The target is a bacterial plasmid stabilization system protein.

Target sequence: MKWRIGYSKEADKFIQKHNIRIEVREEMKKFLIKMKGENVNIDLRKLSGEWKGYYRLRKGKLRIIFEVSKSERFLFVEKIDFRGDVYK

Starting nanobody, numbered sequentially like the target: EVQLVESGGGLVQPGGSLRLSCVGSGRFFSYSVVGWYRQAPGQEPEFLARITRFGSTDYADSVKGRFTISRDLAKSTVYLQMDYLKPEDTAVYYCNAHRPSSGEEAWGQGTQVTVSS

Co-folded model of the target and the binder:
């Protein structure tokens, strides 16, 4: 499977600042495994409102907001933070 | 119902520059992820660049540093600035818009870019 994972500038800055690139990459890979139909333990939710079409993945205090295109085989991480009040 | 129109293609010498435009329907375009792809004869389409509805960008390694994608929301237009063009960049260039909320997708008809040696 040849999927592309992209990051916004803000997400990239957050990843750099907190040195969590490996952790974030592993969570995105878990999402891809779940999409293939395999069982994997991830805390995943679909978003609504302005973020309709996006997902939120949580791991501990880490929260990752991203979108997926199956037809174009890409994941794009738009925002990352450590706390819950990033989006409505 | 959704239409995308590319423009700005043409003939350019190696080392030259071109700026492509992709114009789309207002509401659909504002909520879309917009990307540029190219296809040379006998080859599979190649992803070049993408800009999200929030302005974040992503580039293929083959064009990083030479191509720049940008969006003008007021004009409902996405641009691809192409610098330091090479004969290998010769292809038909397509824009694509994808709306995350619905999965709806549209493609333009393409614009030819020819880099002559």
């Amino acid at each position: 499977m040849k999927w592309r994972i992209g990051y916004s500038k803000e997400a990239d800055k957050f990843i750099q600042k907190h040195n969590i690139r490996i952790e974030v990459r592993e969570e995105m890979k878990k999402f891809l495994i779940k999409m293939k139909g395999e069982n994997v333990n991830i805390d995943l939710r679909k978003l609504s409102g302005e973020w309709k079409g996006y997902y939120r993945l949580r791991k501990g205090k880490l929260r990752i907001i991203f979108e997926v295109s199956k037809s174009e085989r890409f994941l794009f991480v738009e925002k990352i933070d450590f706390r819950g009040d990033v989006y409505k | 119902e959704v239409q995308l129109v590319e423009s700005g293609g043409g003939l350019v010498q190696p080392g030259g520059s071109l700026r492509l435009s992709c114009v789309g329907s207002g509401r659909f375009f504002s909520y879309s992820v917009v990307g540029w792809y190219r296809q040379a004869p006998g080859q599979e389409p190649e992803f070049l660049a993408r800009i999200t509805r929030f302005g974040s960008t992503d580039y293929a390694d083959s064009v990083k540093g030479r191509f720049t994608i940008s969006r003008d929301l007021a004009k409902s237009t996405v641009y691809l600035q192409m610098d330091y063009l090479k004969p290998e960049d010769t292809a038909v260039y397509y824009c694509n818009a994808h709306r995350p909320s619905s999965g709806e997708e549209a493609w333009g008809q393409g614009t030819q870019v020819t880099v002559s040696s």

All structures and binding outcomes here are computed predictions, not measurements.

What happens when the nanobody takes F54→Y in CDR2 and E105→N in CDR3?

Result: The design ranks lower than the starting sequence, our baseline. It adds a hydroxyl to one loop and removes a negative charge from the other. Neither nanobody can be placed reliably on the target, so contacts cannot explain the difference.

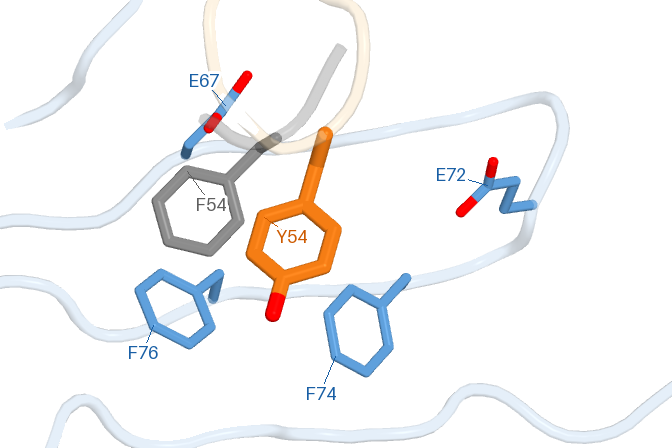
F54→Y near target E67, E72, F74 and F76, with the old binder overlaid on the new pose (old side chain gray, new orange, target residues blue). These views use one predicted model apiece and draw its polar contacts as dashes; only those that persist from model to model count as bonds in the text.

How does F54→Y fare alongside S101→L in CDR3?

Result: This pair comes out behind in the prediction. Leucine replaces a small polar side chain with a greasy one, but the binding mode remains unresolved.

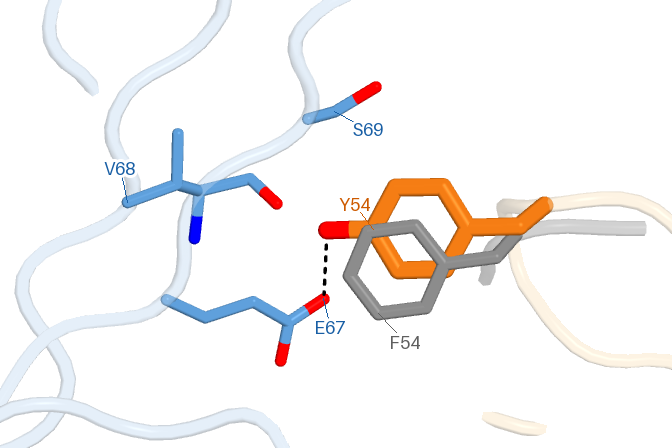
F54→Y near target E67, V68 and S69, with the old binder overlaid on the new pose.

What about two CDR2 substitutions, F54→L and Y59→R?

Result: A predicted loss. The loop gives up two aromatic rings and acquires a positive charge, without settling into a dependable position.

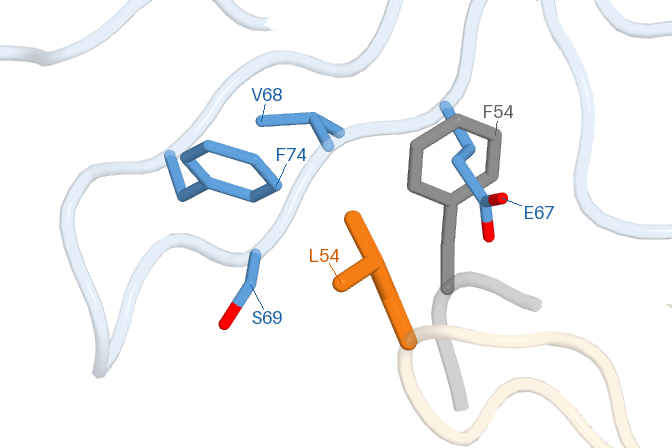
F54→L near target E67, V68, S69 and F74, with the old binder overlaid on the new pose.

What does S101→M do by itself?

Result: It underperforms in silico. Methionine is flexible and can adapt to many hydrophobic surfaces, yet no trustworthy interface emerges.

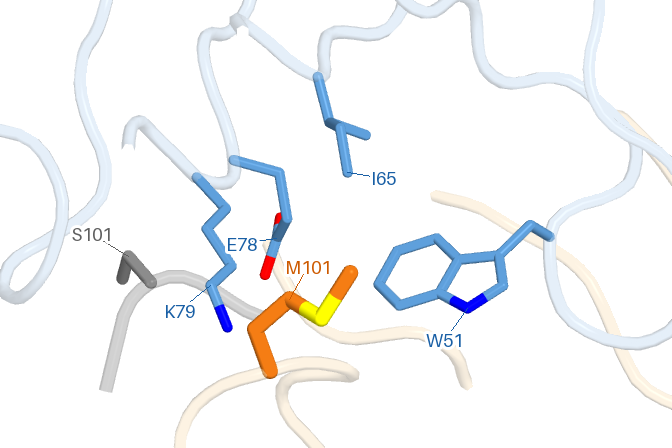
S101→M near target W51, I65, E78 and K79, with the old binder overlaid on the new pose.

How does S101→P compare with the baseline?

Result: The substitution is computed to be unfavorable. Proline restricts the CDR3 backbone and removes a hydrogen bond donor, though the pose is too uncertain to say whether either matters.

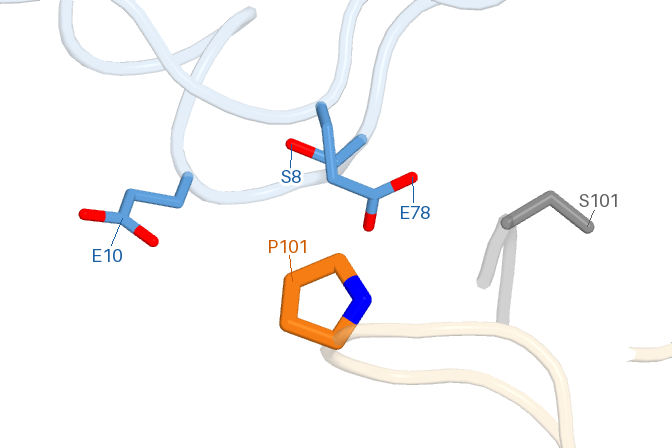
S101→P near target S8, E10 and E78, with the old binder overlaid on the new pose.

What if F54→L is paired with H98→E in CDR3?

Result: The design ranks lower. One loop loses its phenyl ring and the other gains an acid, and their target partners remain unknown.

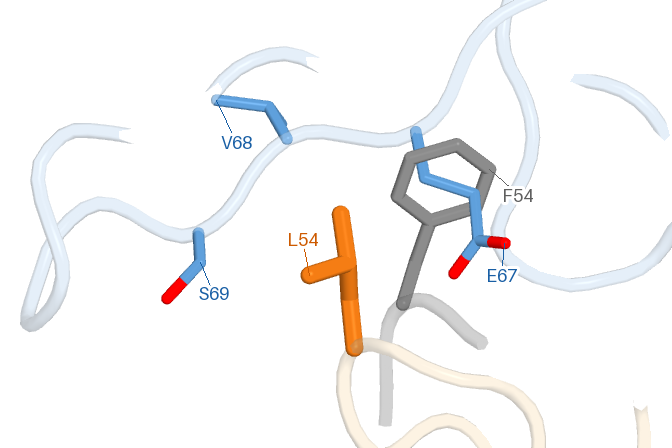
F54→L near target E67, V68 and S69, with the old binder overlaid on the new pose.

What comes of R53→F in CDR2 together with H98→R?

Result: The prediction puts this design behind. In effect, a positive charge moves from CDR2 to CDR3 while CDR2 becomes more hydrophobic. The nanobody's placement is still unreliable.

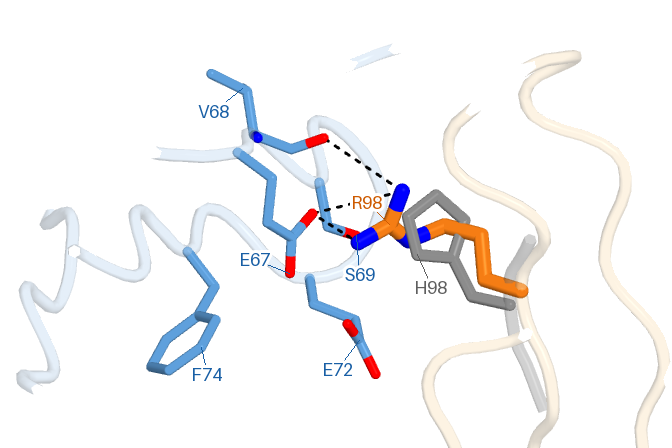
H98→R with target E67, V68, S69, E72 and F74.

How do T57→V in CDR2 and S101→I perform together?

Result: They underperform in silico. Both trade a hydroxyl for hydrocarbon, and there is no credible interface in which to judge them separately.

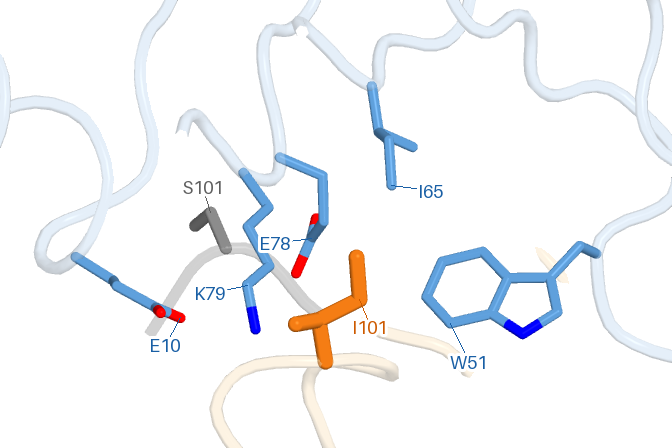
S101→I near target E10, W51, I65, E78 and K79, with the old binder overlaid on the new pose.

What is the effect of S101→H?

Result: Another predicted loss, with the pose unresolved. Like methionine and proline, the polar histidine ring ranks below serine when tried alone here.

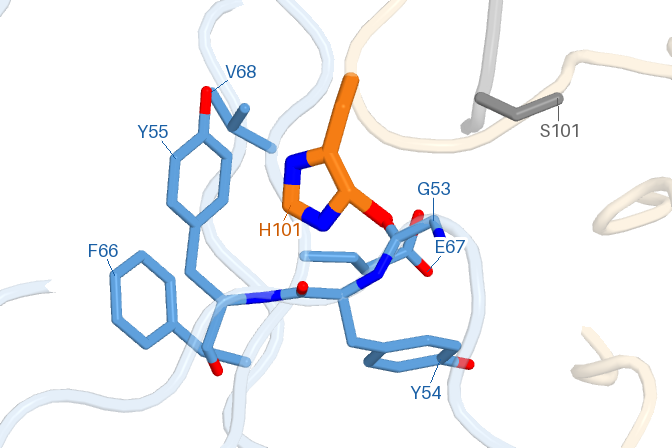
S101→H near target G53, Y54, Y55, F66, E67 and V68, with the old binder overlaid on the new pose.

What does R50→N do in CDR2?

Result: It is computed to be unfavorable. A long, positive side chain becomes short and neutral, but no reliable contacts show why that costs anything. The starting sequence remains the baseline.

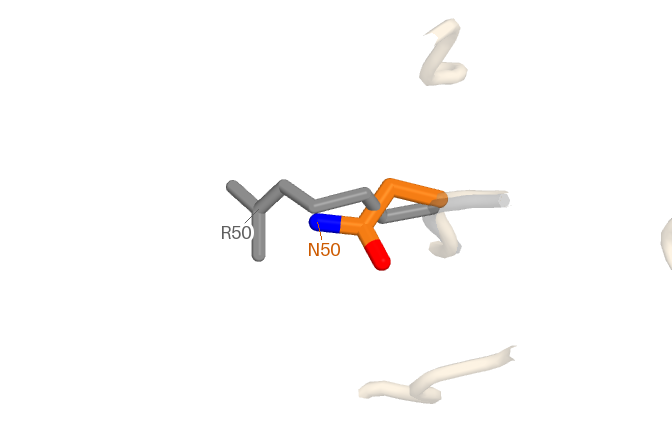
R50→N, with the old binder overlaid on the new pose and no target residue close enough to draw.

What happens with Y59→L in CDR2 and N96→H in CDR3?

Result: The design comes out far ahead in the prediction and becomes the baseline. For the first time, the nanobody has a well-defined position. Its H96 rests against target E72 and hydrogen bonds to it, while its L59 makes a backbone hydrogen bond to target R4.

Histidine can offer a carboxylate both a donor and a flat contact surface, which may suit E72. The L59 bond does not itself require leucine. Because the substitutions arrive together, neither can take sole credit.

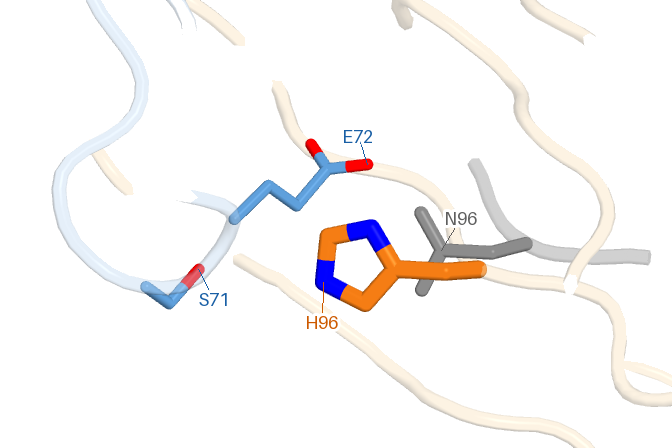
N96→H with target S71 and E72.

How does this baseline respond to F54→D?

Result: A large predicted loss. The nanobody's F54 nestles against target W51, Y54 and E78, and with aspartate the whole pose becomes uncertain. A phenyl ring can bury itself against the two aromatic residues, whereas aspartate offers little nonpolar surface and would bring a negative charge near E78. Either effect could contribute.

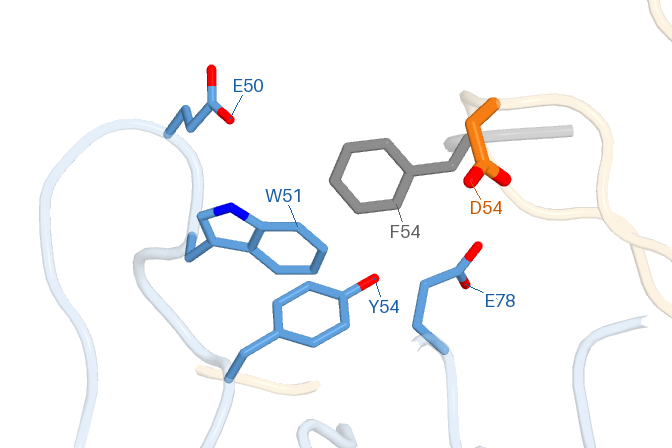
F54→D near target E50, W51, Y54 and E78, with the variant overlaid on the earlier design's pose.

What about T52→D and L59→G, both in CDR2?

Result: The design ranks far lower and no longer docks convincingly. In the baseline, nanobody T52 touches target F76 and hydrogen bonds to E78. Aspartate would replace that hydroxyl with an acid facing another acid, a likely source of repulsion. Glycine could in principle keep the L59 backbone bond to target R4, but may loosen the chain. The two effects cannot be separated.

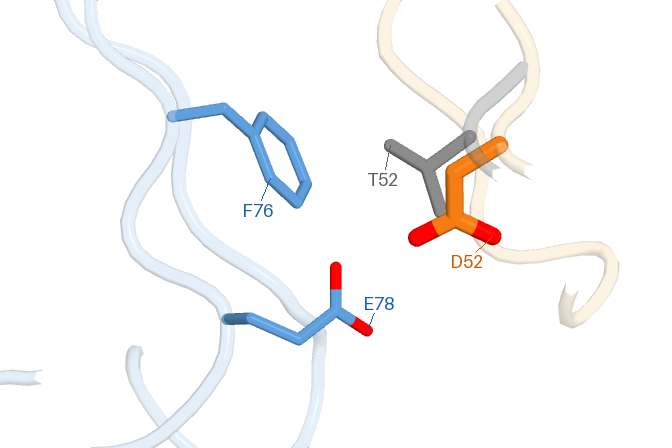
T52→D near target F76 and E78, with the variant overlaid on the earlier design's pose.

What do H96→R and S101→Y do to CDR3?

Result: Together they are computed to be strongly unfavorable. The baseline has H96 bonded to target E72 and S101 lying against target K52, while the variant has no dependable pose. Arginine might look like a natural partner for glutamate, but both new side chains are larger and may not fit. Either could be responsible.

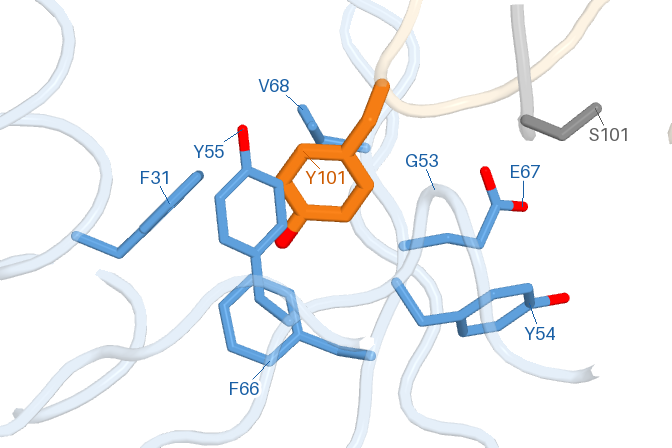
S101→Y near target G53, Y54, Y55, F66, E67 and V68, with the variant overlaid on the earlier design's pose.

How do V33→S in CDR1 and T52→S in CDR2 fare?

Result: A large predicted gain, and both are carried into the new baseline. Nanobody V33 only grazes target E67, whereas S33 hydrogen bonds to it. S52 does what threonine did, touching target F76 and bonding to E78 with one less methyl group. Elsewhere, nanobody H98 gives up a hydrogen bond to target E72.

Replacing hydrocarbon with a hydroxyl beside a carboxylate is a plausible source of the gain, although neither serine is tested alone.

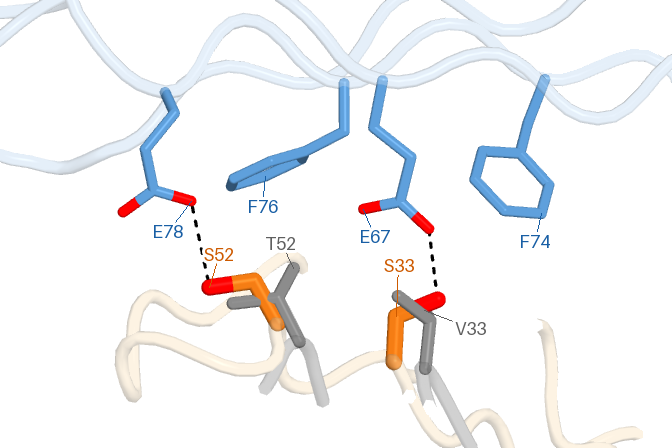
T52→S and V33→S with target E67, F74, F76 and E78.

What is the effect of D58→S in CDR2?

Result: The design falls far behind in the prediction. Nanobody D58 forms a salt bridge with target R4 and also touches F76. Serine keeps the F76 contact but loses the bridge. With only one substitution involved, this is good reason to infer that the charge pair matters. An acid appears well suited here because its partner is basic.

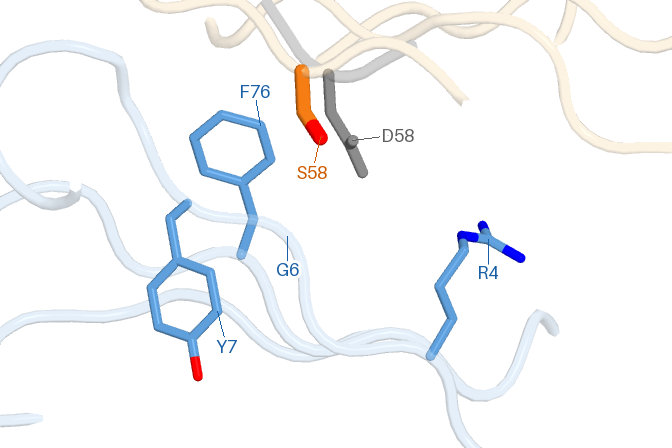
D58→S with target R4, G6, Y7 and F76.

What does E105→Y do in CDR3?

Result: It outperforms the baseline in silico and replaces it. Nanobody E105 hydrogen bonds to target S69 and S71, but sits close to the like charge of target E72. Tyrosine gives up those bonds and leans against S71. Two hydrogen bonds appear elsewhere, one from nanobody H96 to target S71 and one between the backbones of nanobody S101 and target K52.

Relief of repulsion, the ring's contact and the new bonds may all contribute. Charge removal need not suffice, since E105→N ranks lower when paired with F54→Y in the starting sequence.

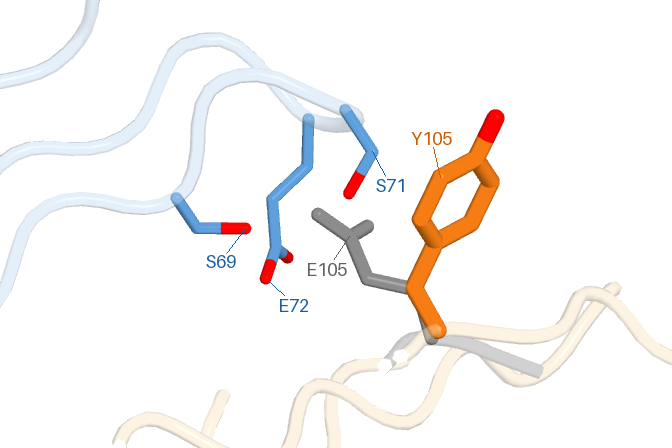
E105→Y with target S69, S71 and E72.

What comes of P100→Q and Y105→Q, both in CDR3?

Result: This design ranks far lower. Nanobody P100 fits against target G53, Y54 and E67. Glutamine loses the Y54 contact but adds hydrogen bonds to E67 and the backbone of V68. Q105 hydrogen bonds to target S71 in place of the ring contact, and nanobody W107 now touches E72.

Meanwhile, the nanobody loses its S33 hydrogen bond and R50 salt bridge to target E67, along with the contact between framework F47 and target F74. The new bonds seem to come at the expense of a better arrangement, perhaps one that rigid proline supports, though neither substitution is isolated.

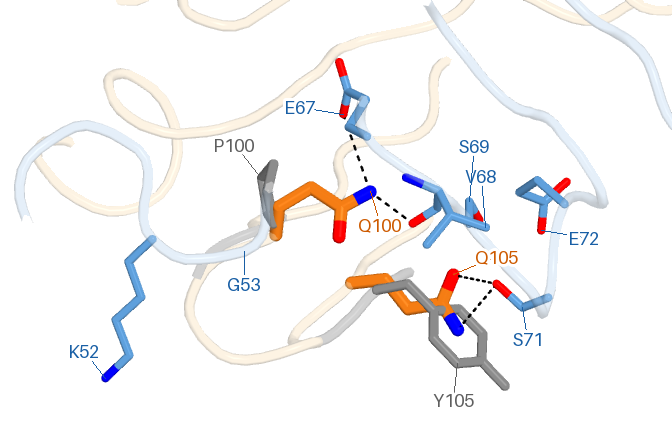
P100→Q and Y105→Q with target K52, G53, E67, V68, S69, S71 and E72.

How does CDR3 respond to H98→Y and Y105→E?

Result: The pair underperforms in silico, so the baseline stays. Nanobody H98 hydrogen bonds to target E67 and touches S69. Tyrosine keeps the S69 contact but trades the E67 bond for contact with V68 and a bond to its backbone. E105 bonds to target S71 and again brings negative charge near E72.

Nanobody W107 gains contact with target E72, but S33 loses its bond to E67, and framework Y37 and F47 lose their close contacts with E72 and F74, respectively. Restoring E105 reverses a predicted gain, so the separate effect of H98→Y is unclear.

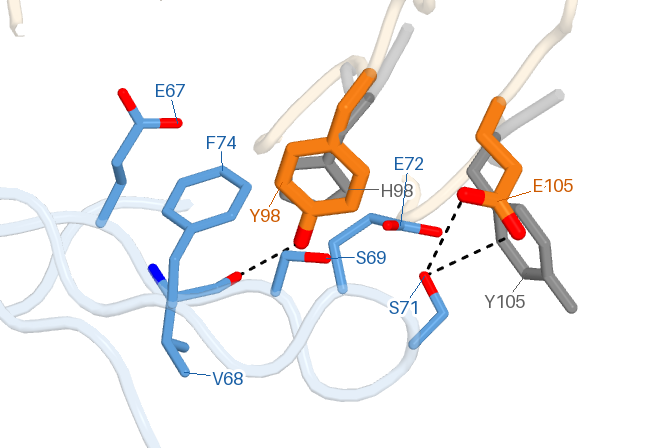
H98→Y and Y105→E with target E67, V68, S69, S71, E72 and F74.

The best design overall carries V33→S, T52→S, Y59→L, N96→H and E105→Y. It ranks far higher than the start, and its interface is predicted with confidence.

Final sequence: EVQLVESGGGLVQPGGSLRLSCVGSGRFFSYSSVGWYRQAPGQEPEFLARISRFGSTDLADSVKGRFTISRDLAKSTVYLQMDYLKPEDTAVYYCHAHRPSSGEYAWGQGTQVTVSS

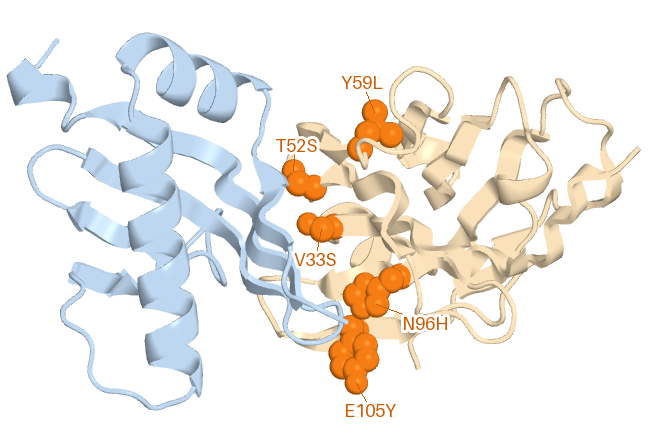
The final complex, with the target pale blue, the binder pale orange and side chains that differ from the start as orange spheres.

The predictions favor a binder that meets this target's glutamates with hydrogen bond donors and a well-placed positive charge. Nanobody R50 forms salt bridges to both E67 and E72. Small, polar S33 and H98 also bond to E67, while H96 and framework Y37 bond to E72. The hydroxyls of nanobody S52 and S56 serve target E78. Target R4 calls for the opposite charge, supplied by D58.

Around this polar network, the favored side chains are rings. Nanobody F54 lies against target W51 and Y54, F47 against F74, P100 against G53 and Y54, and Y105 against S71. Serine remains the preferred residue among those tried at nanobody position 101, beside target K52.

The clearest things to avoid, according to single substitutions, are aspartate in place of F54, loss of the acid at 58, and glutamate at 105 near target E72. Paired substitutions suggest caution with an acid at 52, larger residues at 96 and 101, and CDR3 changes that add hydrogen bonds while disrupting the existing network around target E67.